Designing a minibinder against a Haloarcula cupin

The target is a cupin type-2 domain-containing protein from the salt-loving archaeon Haloarcula argentinensis.

Target sequence: MSDPLIRRTEDIEYDPVDAADGLEKGVLIGEENGGGNLAIRRFTFAPGGNVPKHTNEIEHEQYVLAGQYTVGIEGDEYDVEAGDSLHIPAGAVHWYRNDGDEPGAFLCAVPTGDDEITLQG

The 68-residue starting binder: EVDYYGMTVEELMSFIKSNINVLAEVEVDGDGNNYLVIYDDDEDTYYFIQLTDDEAEEMIAFLKQLDV

The site on the target comprises two loops, Val17 to Asp21 and Pro52 to Asn56, and strands carrying charged residues such as Lys25 and Arg41 and aromatic ones such as Phe43, Trp95, Tyr96 and Phe106. Nothing here is measured; both the structures and the effects on binding are model predictions. Each round mutates the parent sequence, meaning the best binder so far.

Round 1. K17D and E25K reverse two charges. Binder Lys17, on the first helix, lies along target Asp18 to Asp21, while binder Glu25 touches target Gln120. The variant is dropped, with far worse predicted binding. The aspartate keeps only part of the loop contact, and the new lysine merely grazes target Thr55. Repulsion from the acidic loop is a plausible cause, though the two mutations cannot be separated.

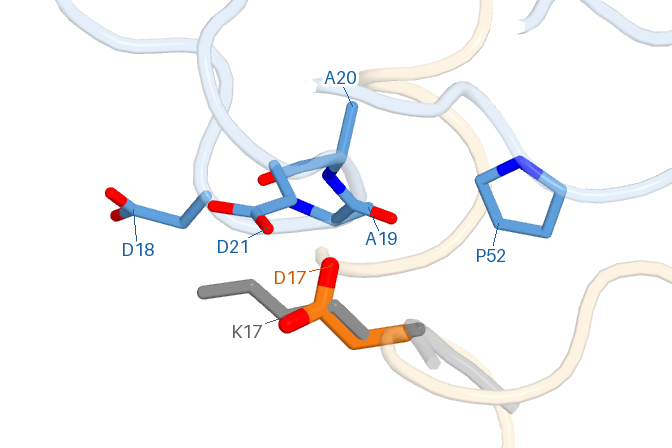
K17D beside target Asp18 to Asp21, with the old side chain gray, the new one orange and target residues blue. In every panel, a dashed line is a polar contact in that particular model; the text follows the consensus of the predictions, so the two can differ.

Round 2. N19Q, L23F and F62W come together. Binder Asn19 brushes target Pro52, binder Leu23 rests on target Lys53, His54 and Val93, and binder Phe62 meets target Ala19. In simulations, the variant is predicted to bind more favorably, and it becomes the parent sequence. The Gln19 backbone hydrogen-bonds to target Asn50, Phe23 trades target Val93 for Thr55, and Trp62 also reaches target Asp18. Binder Lys17 gains a salt bridge to target Asp21. The larger rings may cover the loops better, but no single mutation can claim the gain.

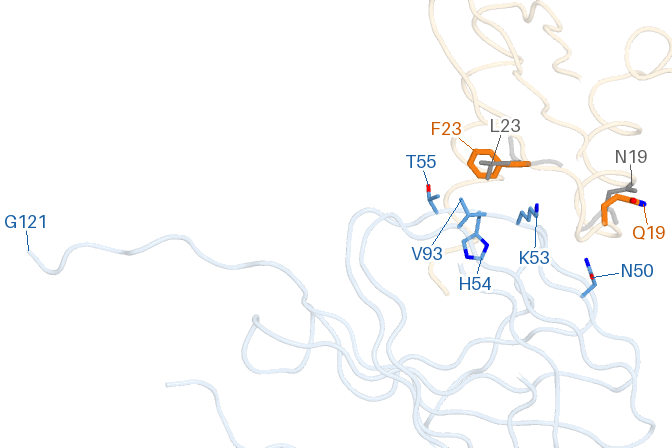
L23F and N19Q with target Asn50, Lys53, His54 and Thr55.

Round 3. K17E and F23N replace the lysine paired with target Asp21 and the ring lying on target Lys53 to Thr55. All told, the variant is predicted to bind far more weakly. It cannot be placed reliably on the target, so charge repulsion and lost packing are only inferences.

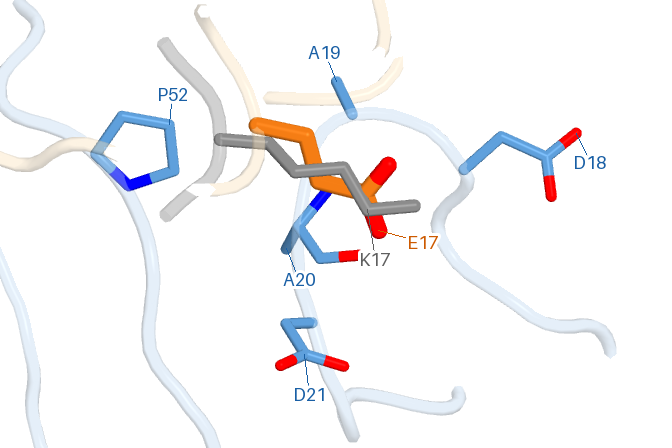
K17E with target Asp18 to Asp21.

Round 4. F23Y adds a hydroxyl to that same ring, and D67Y replaces the binder aspartate that forms salt bridges with target Lys25 and Arg41. The pair greatly weakens modelled binding. Binder Tyr23 keeps its packing and adds a hydrogen bond to target Thr55, whereas Tyr67 loses both salt bridges, making it the likelier cause.

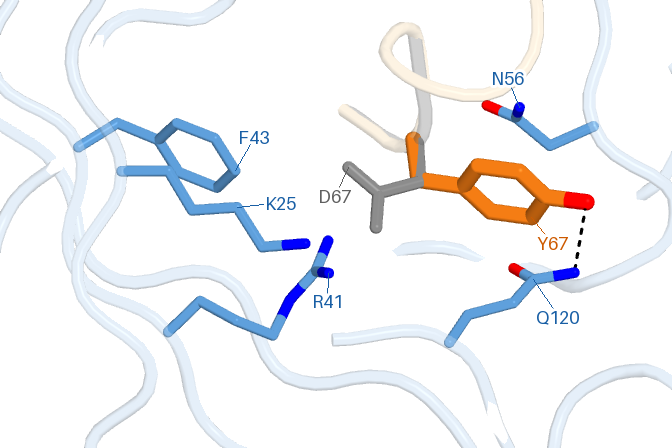
D67Y with target Lys25 and Arg41.

Round 5. L66R and D67L alter the binder's tail, where Leu66 sits against target Ala19, Pro52 and His54, next to the salt-bridging aspartate. This one is discarded, being predicted to bind far worse. Binder Arg66 keeps the leucine's partners, and Leu67 touches target Asn56 and Ile58. However, both tail salt bridges vanish, as does the one to target Asp21, and the new packing probably cannot repay that.

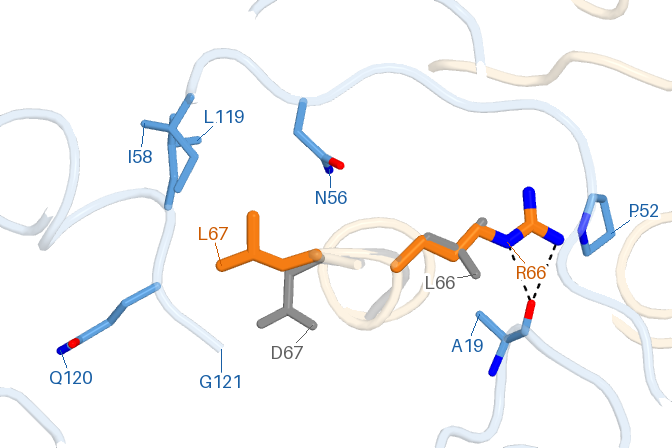
L66R and D67L with target Ala19, Pro52, Asn56 and Ile58.

Round 6. K17Q, F23M and Q65H change the lysine at target Asp21, the ring on target Lys53 to Thr55, and a glutamine bonded to the backbone of target Asp18. The computed complex is less favorable than that of the parent sequence. Binder Met23 and His65 keep their neighbors, and Gln17 still hydrogen-bonds to the loop but cannot form a salt bridge. The missing charge may explain the decline.

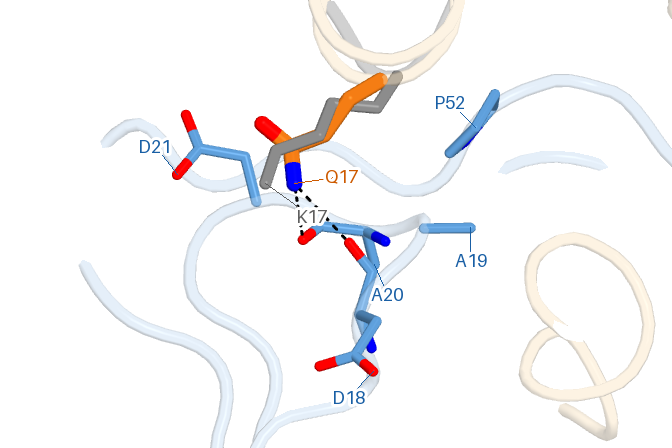
K17Q with target Asp18 to Asp21.

Round 7. Q65N and L66A shorten two side chains, the first touching target Asp18, the second target Ala19, Pro52 and His54. Overall, much weaker binding is expected. No dependable binding geometry emerges, but alanine is presumably too small to fill the space between the target's two loops.

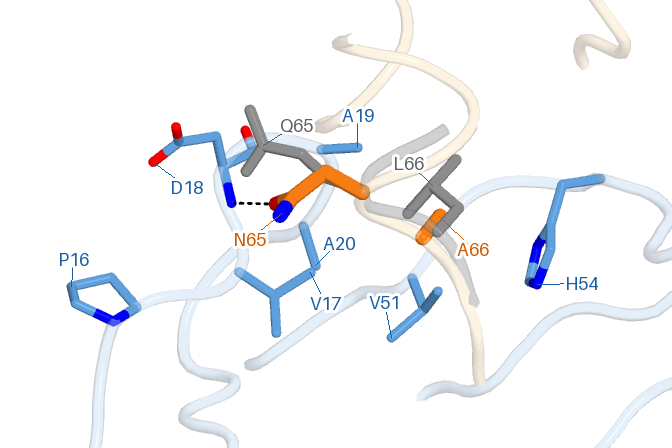
L66A and Q65N with target Asp18, Ala19 and His54.

Round 8. S18R and Q19L change residues whose backbones bond to target Arg97 and Asn50, respectively. V68Q replaces the terminal valine, nestled among target Leu23, Phe43, Tyr96 and Phe106. Together they sharply weaken predicted binding. The arrangement of the complex is uncertain; a longer, polar side chain may suit that hydrophobic pocket poorly, though the other mutations could contribute.

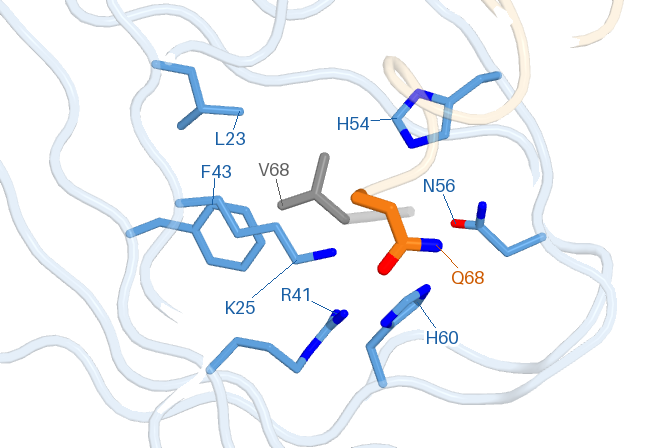
V68Q, laid onto the parent's pose, with target Leu23, Phe43 and His54.

Round 9. K17R and S18K change the lysine paired with target Asp21 and the serine whose backbone bonds to target Arg97. The variant is a keeper, predicted to bind better, and both mutations carry forward. Binder Arg17 and Lys18 each form a salt bridge with target Asp21, and the arginine bonds to the backbone of target Ala20 as well as Asp18. A second positive charge and arginine's extra hydrogen-bond donors plausibly suit this acidic loop.

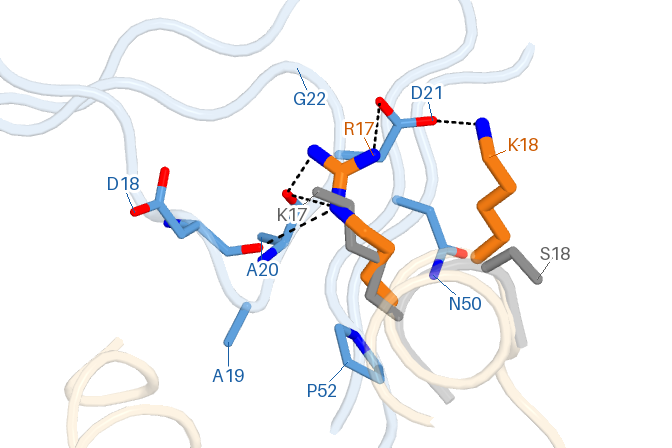
K17R and S18K with target Asp18 to Asp21.

Round 10. I20W enlarges a residue resting on target Trp95 and Arg97, while V68S replaces the valine in the hydrophobic pocket. In simulations, the variant is predicted to bind far less favorably than the parent sequence. Binder Trp20 keeps both partners, but Ser68 loses the pocket contacts and neighboring Asp67 loses both salt bridges. This suggests that the valine holds the tail in position.

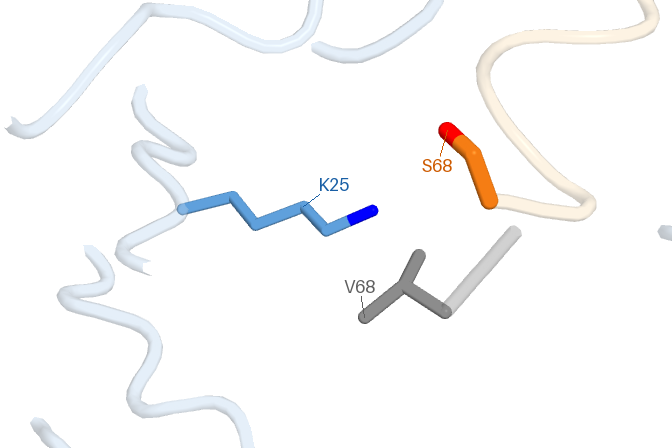
V68S with target Lys25, the old binder laid onto the new pose.

Round 11. K18N replaces a lysine paired with target Asp21, and V68T swaps one methyl of the pocket valine for a hydroxyl. On balance, predicted binding is weaker. Binder Asn18 loses the salt bridge. Binder Thr68 still touches target Phe43 and Tyr96 and bonds to His54, but leaves target Leu23 and Phe106. Either loss could matter, and threonine's valine-like shape may explain why it stays in the pocket where serine does not.

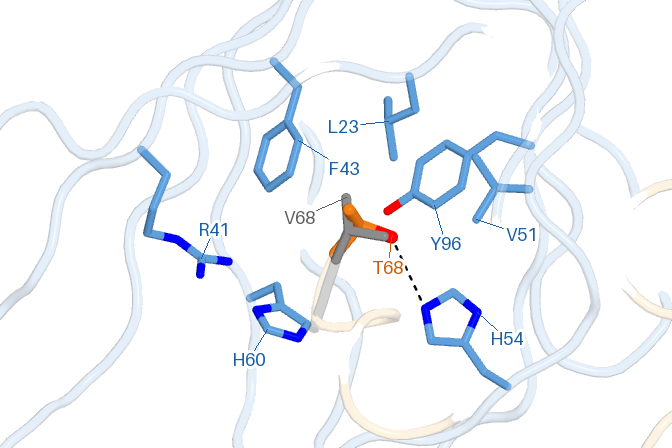
V68T with target Leu23, Phe43, His54 and Tyr96.

Round 12. I16Q and R17H change an isoleucine against target Pro52 and the arginine gripping the acidic loop. They greatly weaken computed binding. Binder Gln16 still meets the proline, but neither His17 nor Lys18 forms a salt bridge to target Asp21, and two backbone bonds to target Asn50 disappear. Histidine, shorter and mostly neutral, seems a poor substitute for arginine.

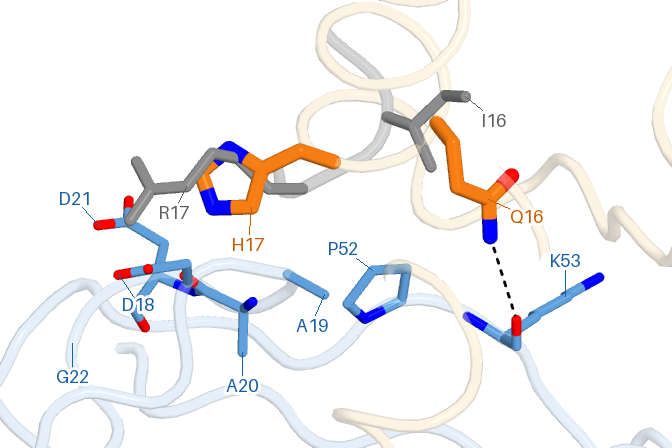
R17H and I16Q with target Asp18 to Asp21 and Pro52.

Round 13. I16N, D41E and D67Q alter the binder's contacts with, respectively, target Pro52, Lys53, and the Lys25 and Arg41 pair. The variant is set aside, with far worse predicted binding. Binder Asn16 hardly reaches the proline, and Glu41 loses its salt bridge despite keeping its charge. Binder Gln67 hydrogen-bonds to target Arg41 and Asp115, probably a poor exchange for the two salt bridges it gives up.

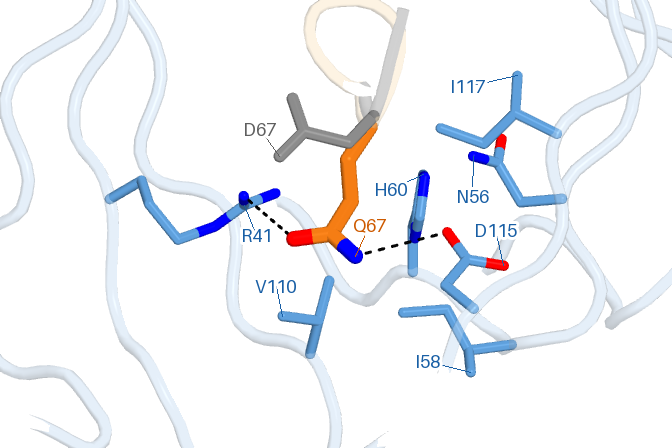
D67Q with target Arg41, Ile58 and Asp115.

Round 14. R17D and Q65E put acids at positions touching target Asp21 and Asp18, while D67E lengthens the acid paired with target Lys25 and Arg41. Modelled binding is much less favorable than for the parent sequence. Without a trustworthy pose, repulsion from the acidic loop is a reasonable guess, and D67E cannot be judged separately.

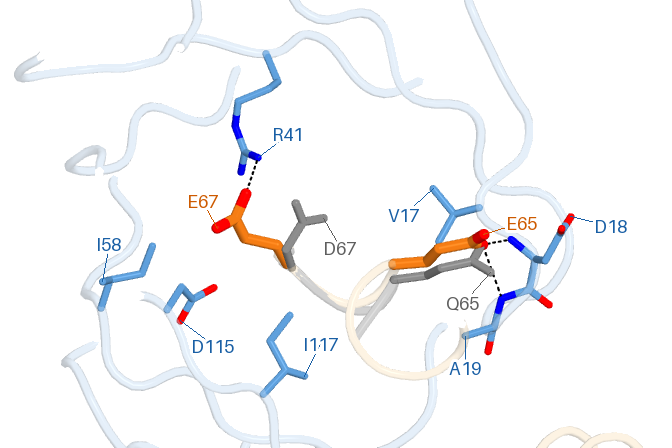
D67E and Q65E with target Asp18, Ala19 and Arg41.

Round 15. M13K changes a first-helix residue with no lasting target contact, and I20N replaces the isoleucine on target Trp95 and Arg97. All told, the variant is predicted to bind more strongly and becomes the parent sequence. Binder Lys13 also lacks a steady partner, and Asn20 touches only target Trp95. The contacts do not explain this gain.

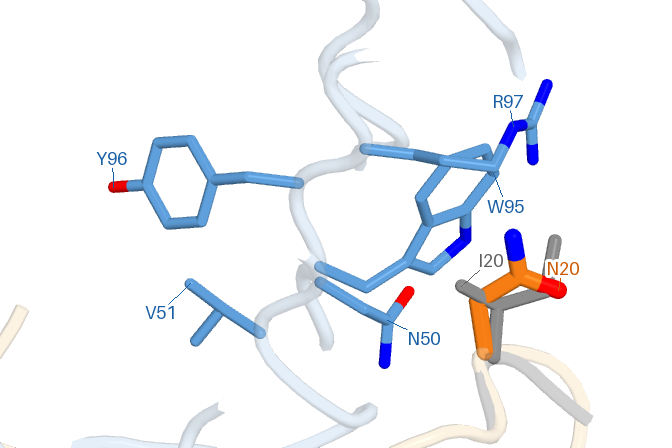
I20N with target Trp95 and Arg97.

Round 16. Q19I and F23H change the glutamine whose backbone bonds to target Asn50 and the ring on target Lys53 to Thr55. The pair severely weakens predicted binding. No reliable structure results, but a more polar ring might pack less well, and branched isoleucine might strain the binder's loop.

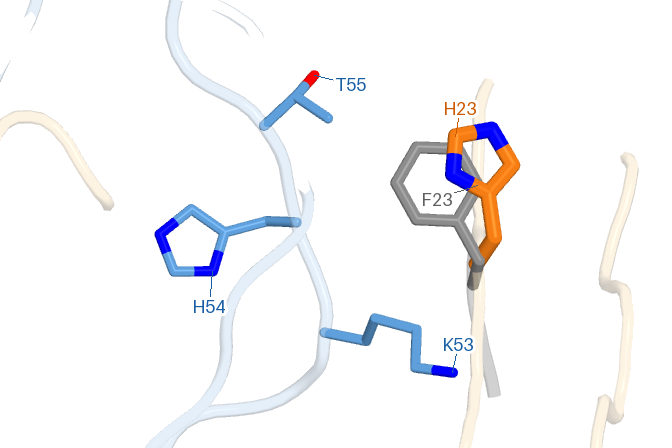
F23H, laid onto the parent's pose, with target Lys53, His54 and Thr55.

Round 17. R17W and Q65R replace the arginine paired with target Asp21 and the glutamine against target Asp18. The variant is dropped, as modelled binding is far worse. Its placement is unresolved, though the result fits every other round that removes the positive charge from binder position 17.

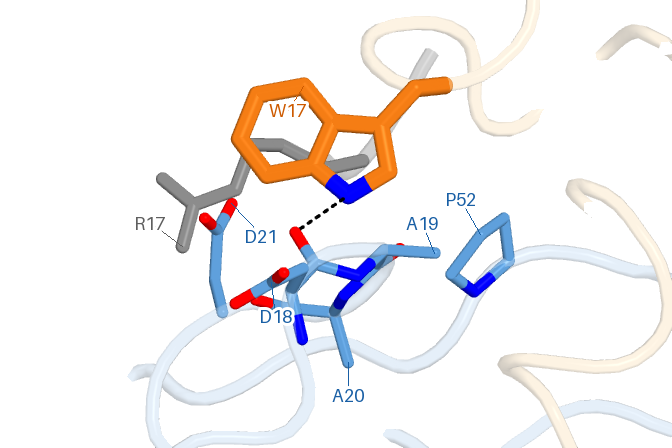
R17W with target Asp18 to Asp21.

The best design comes from round 15 and carries M13K, K17R, S18K, N19Q, I20N, L23F and F62W. It is predicted to bind far better than the starting binder, with a confidently modelled interface.

Final sequence: EVDYYGMTVEELKSFIRKQNNVFAEVEVDGDGNNYLVIYDDDEDTYYFIQLTDDEAEEMIAWLKQLDV

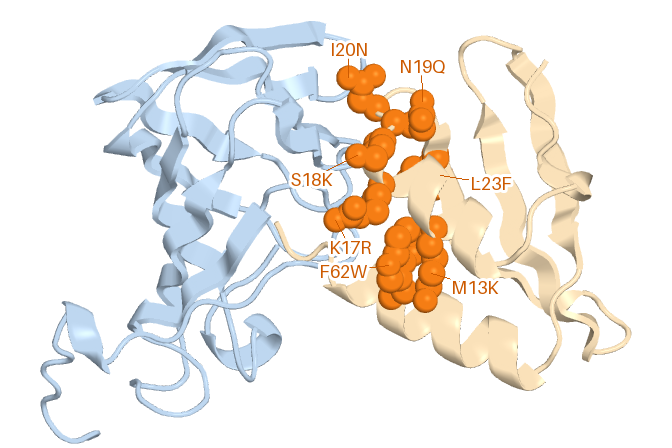
The final complex, with the target pale blue, the binder pale orange and side chains that differ from the start as orange spheres.

The predictions favor a binder that holds both target loops and anchors its tail against the strands, although every preference is inferred from mutations made in groups. Facing target Asp21, they favor positive charge, with arginine at binder position 17 and lysine at 18. In the binder's tail, they favor Leu66 between the loops, Asp67 pairing with target Lys25 and Arg41, and a compact hydrophobic Val68 in the aromatic pocket. Binder Phe23 and Asp41 engage the loop around target Lys53, while binder Trp62 and Gln65 engage target Asp18. Binder position 20 need not be hydrophobic. The changes to avoid, on these predictions, are an acidic or neutral residue at 17, an uncharged one at 67, alanine at 66, and polar replacements at 16, 23 or 68.